# Shaping an antibody Fv against a UXT homolog

The target was a protein UXT homolog from Syrphini, or possibly one domain of it. The site was a largely helical surface of aromatic, aliphatic and charged side chains, bordered by strands and a short loop.

Target sequence: MMDKVSKENIESYINDTLKEEIKRLDQYIQAYNEEIMEFVQLKNSIEALQKKGGEKLKTQMNIGGRCFMKAEVQNTDKIIIDVGKSCFVEFTMVEAIKFLNFKITVLTKECQVIRDESIKQRSNVKLTMVLS

Starting Fv: VH: DVQLQESGPSLVKPSQTLSLTCSVTGDSIINQVYSWIRKFPGNRLEYMGYVFDEYPFDYNPSLKSRISITRDTSKNQYYLDLNSVTTEDTATYYCANNIYLYWGQGTLVTVSA VL: DIVLTQSPATLSVTPGNSVSLSCRASQSVGYRFHWYQQKSHESPRLLIKYISRLQSGIPSRFSGSGSGTDFTLSINSVETEDFGMYFCQQSSSLETTFGGGTKLEIK

The prefixes H: and L: mark the antibody's heavy and light chains, and residues without a prefix belong to the target. Numbering is sequential along each chain. All structures and binding effects were computed, not measured, and may be mistaken. Each design was made from, and compared with, the best one so far, called the parent.

1. The first design changed H:aspartate 53 to tryptophan, removing a salt bridge with Lys98. It ranked lower than the starting Fv, which remained the parent. The variant could not be placed reliably on the target, so its contacts were unknown. Either the lost charge pair or the bulk of the indole may have been responsible.

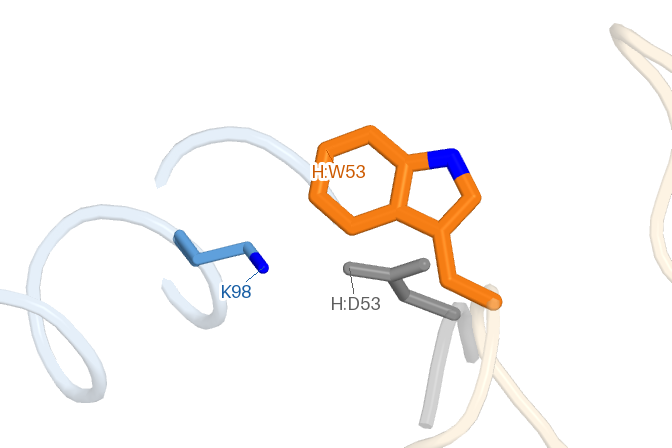
H:aspartate 53 to tryptophan, overlaid on the parent's pose beside Lys98, with the old side chain gray, the new one orange and the target residue blue. Each close-up shows one of several predicted models, with close polar atoms joined by dashes; some don't hold up in repeat predictions, and the text doesn't count them.

2. Two replacements came together, H:tyrosine 50 to tryptophan and L:serine 93 to arginine. The tyrosine had rested against Phe102, while the serine had made a hydrogen bond to Glu35 and a backbone hydrogen bond with Lys103. Predicted affinity was about the same, and neither was kept. The tryptophan still met Phe102, and the arginine formed salt bridges with Glu35 and Glu38, which perhaps only repaid the lost hydrogen bonds.

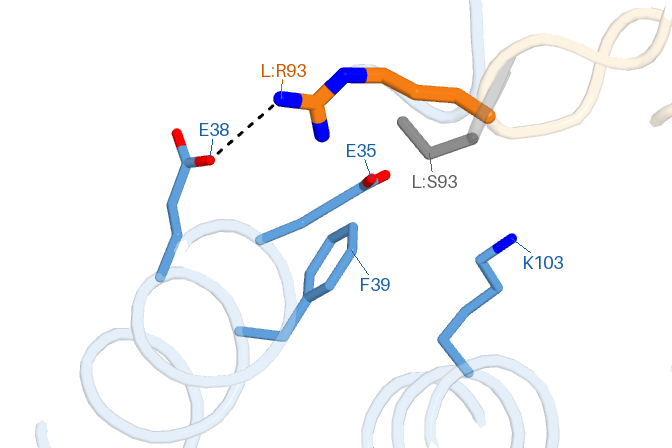
L:serine 93 to arginine, with Glu35, Glu38, Phe39 and Lys103.

3. This design changed L:tyrosine 31 to valine and L:tyrosine 50 to lysine. The first ring had lain against Tyr28, and the second had no stable contact. The design ranked far lower and was discarded. No dependable pose emerged. Removing aromatic surface from two light-chain loops was a plausible cause, but the two effects could not be separated.

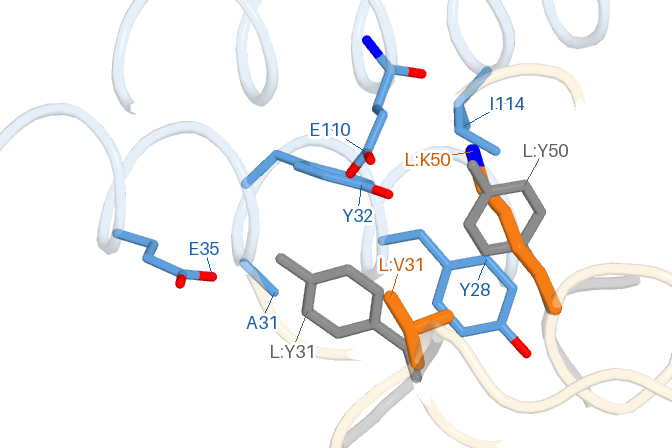
L:tyrosine 31 to valine and L:tyrosine 50 to lysine, overlaid on the parent's pose near Tyr28, Tyr32 and Ile114.

4. Changing H:phenylalanine 52 to aspartate put a small acid in place of a ring that had touched Phe102. The modelled interface improved, and this design became the parent. The aspartate still touched Phe102, but the Fv shifted: H:Tyr50 reached Val106, H:Phe57 reached Val89 and H:Asp58 reached Phe102. Packing was lost between H:Asn31 and Thr105, H:Ile99 and Val106, and L:Arg53 and Glu117. The gain probably owed more to this reseating than to a local preference for acid.

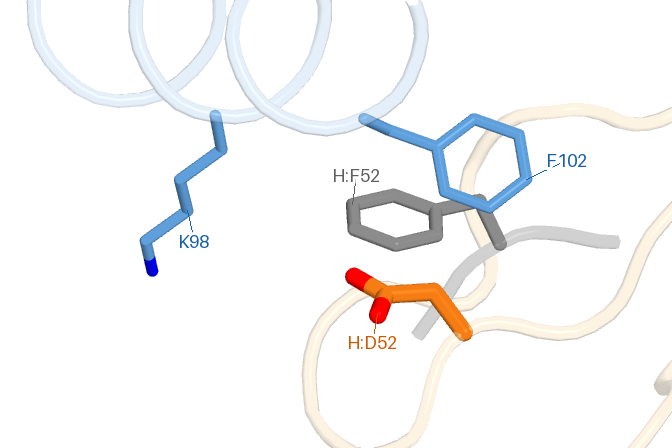
H:phenylalanine 52 to aspartate, with Lys98 and Phe102.

5. The replacement of H:tyrosine 55 to aspartate removed a ring that had leaned on Lys98. The ranking hardly moved, and the parent stayed. The aspartate found no lasting partner, H:Phe57 left Val89, and L:Ser93 lost a backbone hydrogen bond with Glu35. These contacts apparently contributed little on balance.

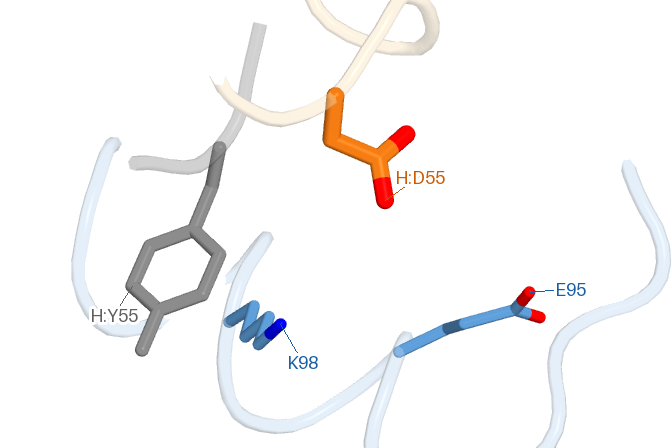
H:tyrosine 55 to aspartate, with the target's Glu95 and Lys98.

6. The same ring against Lys98 was exchanged for a longer acid, H:tyrosine 55 to glutamate. Predicted affinity was essentially unchanged, so the tyrosine remained. The glutamate only grazed Phe102, and H:Phe57 lost Val89 and Phe91. Together, the two acids suggested a tolerant position where negative charge brought no benefit.

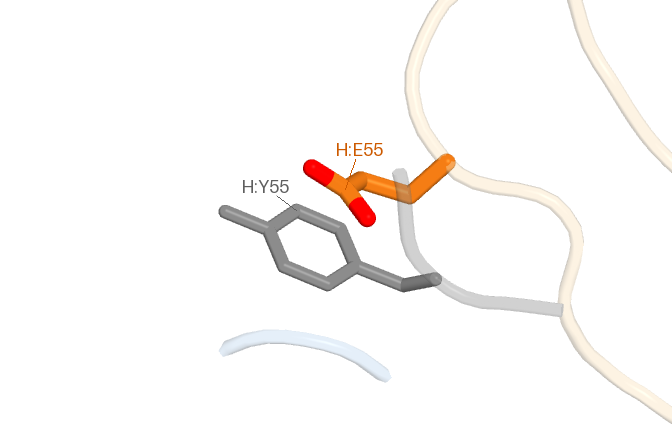
H:tyrosine 55 to glutamate, with the parent overlaid on the new pose and no target residue near enough to draw.

7. Next, L:tyrosine 50 to lysine was made alone. In the shifted pose, this tyrosine lay against Tyr28 and Ile114, with a backbone hydrogen bond to Tyr28 and another hydrogen bond to Tyr32. Predicted affinity was far lower, and the replacement was dropped. The complex could not be modelled with confidence. A flexible cation was probably a poor substitute for a ring that offered both a flat face and a hydroxyl.

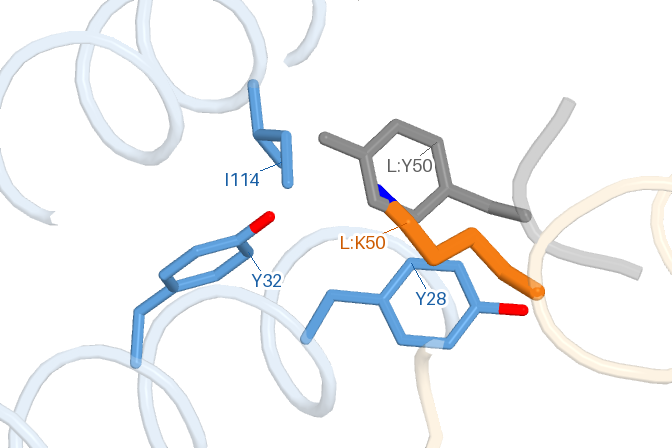
L:tyrosine 50 to lysine, with Tyr28, Tyr32 and Ile114.

8. This design changed L:arginine 32 to tyrosine. The arginine had run alongside Tyr32 and formed a salt bridge with Glu35. The modelled interface deteriorated sharply, and the parent was retained. No reliable pose was available to explain this, although a rigid, neutral ring would be expected to lose the attraction to the target's acidic side chains.

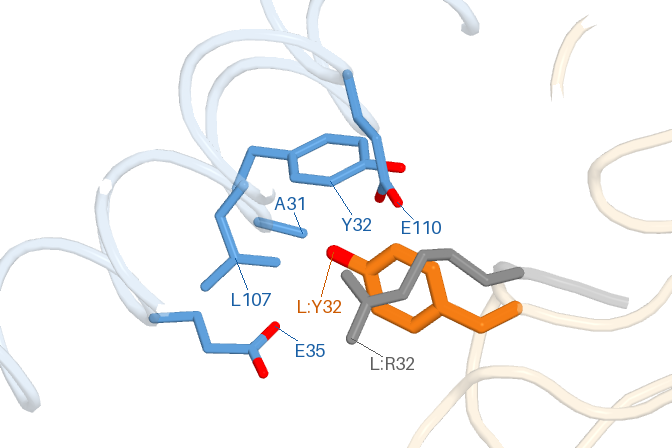
L:arginine 32 to tyrosine, overlaid on the parent's pose near Tyr32, Glu35 and Glu110.

9. Two heavy-chain replacements were combined, H:asparagine 31 to aspartate and H:tyrosine 50 to valine. The asparagine had only brushed Lys109, and the tyrosine had covered Phe102 and Val106. The design ranked higher, and both were carried forward. H:Asp31 made a backbone hydrogen bond with Lys109, and H:Val50 kept the Phe102 contact. Elsewhere, L:Leu94 gained Gly84 and H:Ile99 lost Val113. An acid near the lysine, less crowding at Phe102, or both may have helped.

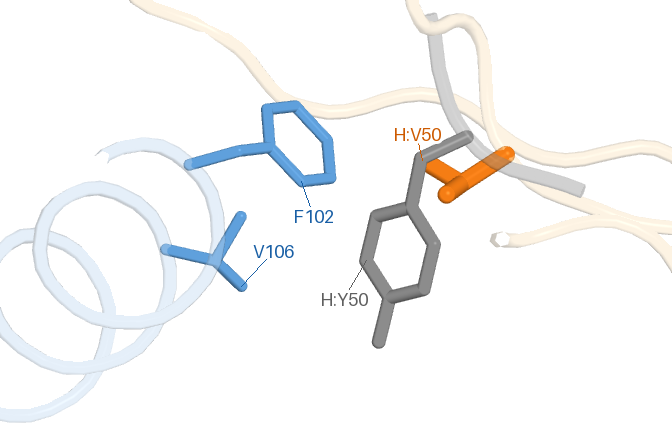
H:tyrosine 50 to valine, with Phe102 and Val106.

10. Here H:proline 56 to glycine accompanied L:tyrosine 31 to phenylalanine. The proline had no persistent contact, whereas the tyrosine had touched Tyr28, Ala31 and Tyr32 and hydrogen-bonded to Glu35. Predicted affinity was higher, making this the new parent. The phenylalanine kept the packing without the hydrogen bond, and the glycine stayed off the target. Packing of H:Pro61 with Lys85 and of L:Tyr50 with Tyr32 disappeared. The contacts did not explain the gain, which might have reflected a freer loop or one less hydroxyl to desolvate.

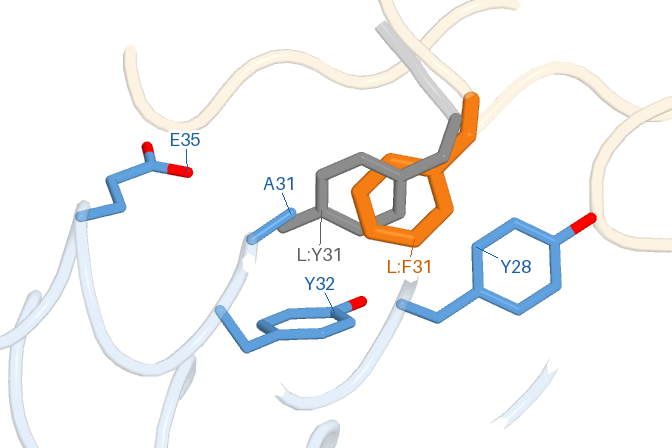
L:tyrosine 31 to phenylalanine, with Tyr28, Ala31, Tyr32 and Glu35.

11. This design paired H:aspartate 53 to glutamate with L:leucine 94 to isoleucine. The aspartate by now had no regular partner, and the leucine sat against Val83. It ranked about level with the parent and was not kept. The glutamate also lacked a partner, while the isoleucine touched Val83 and Gly84. Both replacements preserved the existing chemistry, which probably explained the similar result.

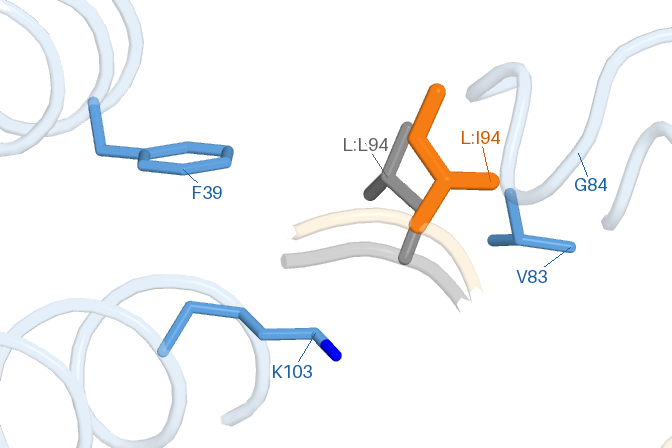
L:leucine 94 to isoleucine, with Phe39, Val83, Gly84 and Lys103.

12. The next replacement was H:aspartate 52 to tyrosine, where the acid had contacted Phe102. The modelled interface improved, and the tyrosine entered the parent. Its side chain spanned Phe102, Thr105 and Lys109, while H:Val33 gained Lys109 and L:Arg32 gained a salt bridge with Glu110. Broader coverage of the helix was the likely benefit. Since aspartate had earlier outranked phenylalanine here, the value of a ring seemed to depend on the pose, the neighbouring replacements or the hydroxyl.

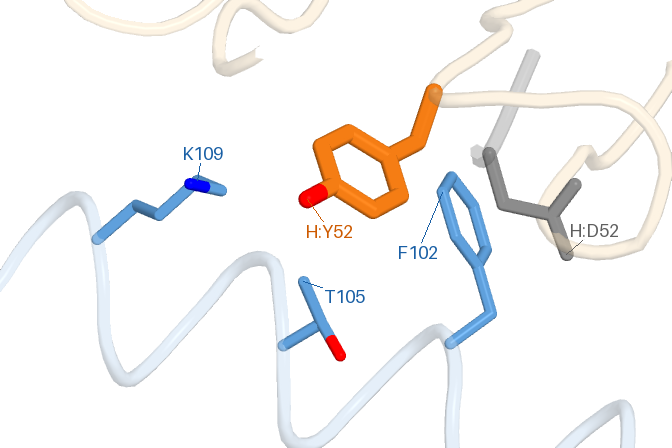
H:aspartate 52 to tyrosine, with Phe102, Thr105 and Lys109.

13. The light chain received L:tyrosine 50 to phenylalanine and L:serine 93 to tyrosine. L:Tyr50 had contacted Tyr28 and Ile114 and hydrogen-bonded to Tyr32, while the serine had engaged Glu35, Phe39 and Lys103. Predicted affinity was lower, and the parent stood. L:Phe50 lost only the Tyr32 bond. L:Tyr93 kept the backbone bond with Lys103 but traded Glu35 and Phe39 for Gly84 and Lys85. Other losses included the bridge from L:Arg32 to Glu110. Either missing hydrogen bond, or the added bulk, could have accounted for the decline.

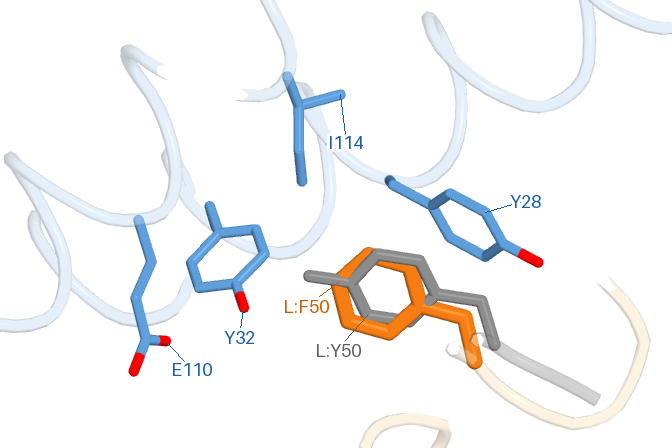
L:tyrosine 50 to phenylalanine, with Tyr28, Tyr32, Glu110 and Ile114.

14. Changing L:glutamate 95 to leucine removed a side chain that had lain against Lys85 and hydrogen-bonded to its backbone. The ranking was much the same, and the glutamate stayed. The leucine made no consistent contact. L:Leu94 gained Phe99, but H:Pro61 left Cys87, and the bridges from H:Asp58 to Lys103 and L:Arg32 to Glu110 lapsed. The new packing may have offset losses that were individually modest.

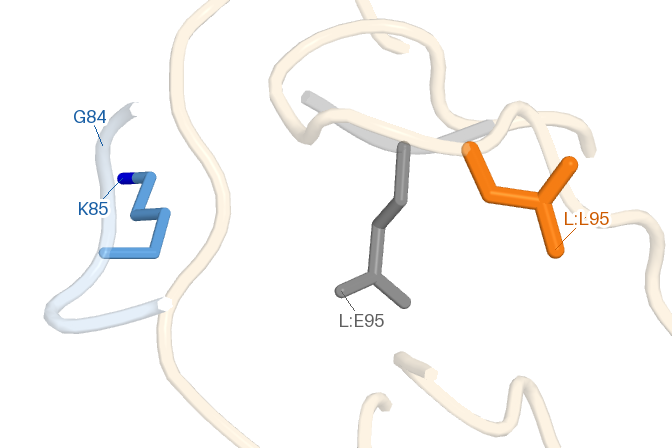
L:glutamate 95 to leucine, with Gly84 and Lys85.

15. This design combined H:tyrosine 52 to phenylalanine with L:arginine 32 to threonine. The tyrosine had covered Phe102, Thr105 and Lys109, and the arginine had touched Tyr32 and paired with Glu35 and Glu110. It ranked far lower and was set aside. H:Phe52 no longer reached Lys109, and L:Thr32 merely rested against Glu110. The Fv shifted, gaining light-chain packing with Val113, Ile114 and Glu117 but losing heavy-chain contacts with Cys87, Lys103 and Lys109. Design 8 made the missing arginine a plausible cause, although the two effects were not isolated here.

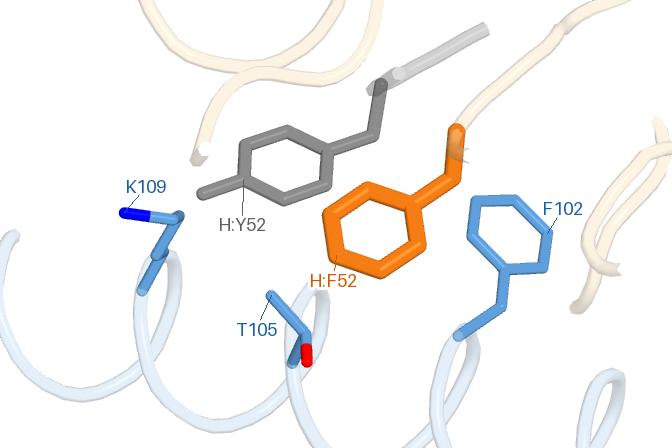
H:tyrosine 52 to phenylalanine, with Phe102, Thr105 and Lys109.

16. Changing H:phenylalanine 57 to tyrosine added a hydroxyl to a ring in marginal contact with Phe102. The modelled interface was about as good as before, and the parent was kept. The new ring also just skimmed Phe102, so the hydroxyl apparently found nothing useful to engage.

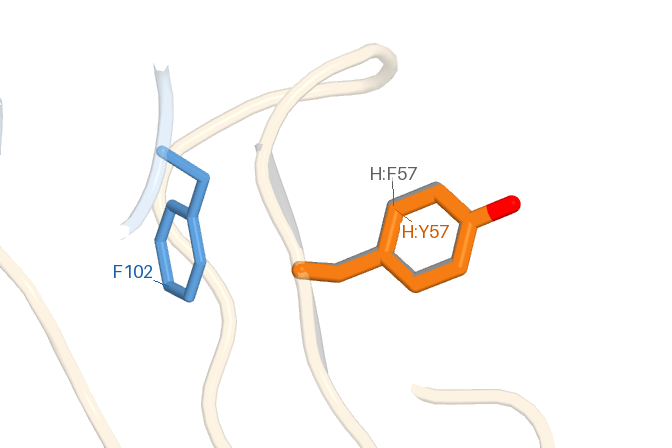
H:phenylalanine 57 to tyrosine, with Phe102.

Design 12 was the best overall and ranked far higher than the start, with moderate confidence in its predicted interface. It differed from the starting Fv by H:Asp31, H:Val50, H:Tyr52, H:Gly56 and L:Phe31.

Final Fv: VH: DVQLQESGPSLVKPSQTLSLTCSVTGDSIIDQVYSWIRKFPGNRLEYMGVVYDEYGFDYNPSLKSRISITRDTSKNQYYLDLNSVTTEDTATYYCANNIYLYWGQGTLVTVSA VL: DIVLTQSPATLSVTPGNSVSLSCRASQSVGFRFHWYQQKSHESPRLLIKYISRLQSGIPSRFSGSGSGTDFTLSINSVETEDFGMYFCQQSSSLETTFGGGTKLEIK

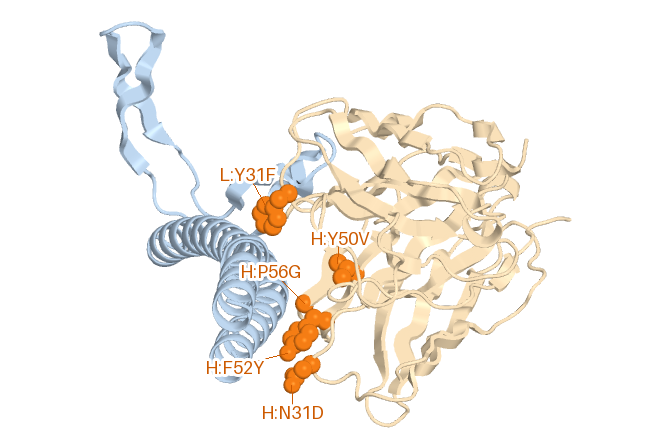
The final complex, with the target pale blue, the Fv pale orange and side chains that differ from the start as orange spheres.

On the light chain, the predictions favored aromatic rings beside a positive charge: L:Phe31 against Tyr28, Ala31 and Tyr32, L:Tyr50 against Tyr28 and Ile114 with a hydrogen bond to Tyr32, and L:Arg32 paired with Glu35 and Glu110. Small, polar L:Ser93 suited the space by Glu35 and Phe39, although a design with arginine there ranked similarly. On the heavy chain, they favored H:Tyr52 across Phe102, Thr105 and Lys109, together with the combination of acidic H:Asp31 near Lys109 and compact H:Val50 against Phe102.

H:Tyr55, H:Phe57, L:Leu94 and L:Glu95 tolerated the replacements tried. The predictions argued most strongly against removing L:Arg32 or putting lysine in place of L:Tyr50. They also disfavored tryptophan in place of H:Asp53 in the starting Fv, and the pairing of L:Phe50 with L:Tyr93.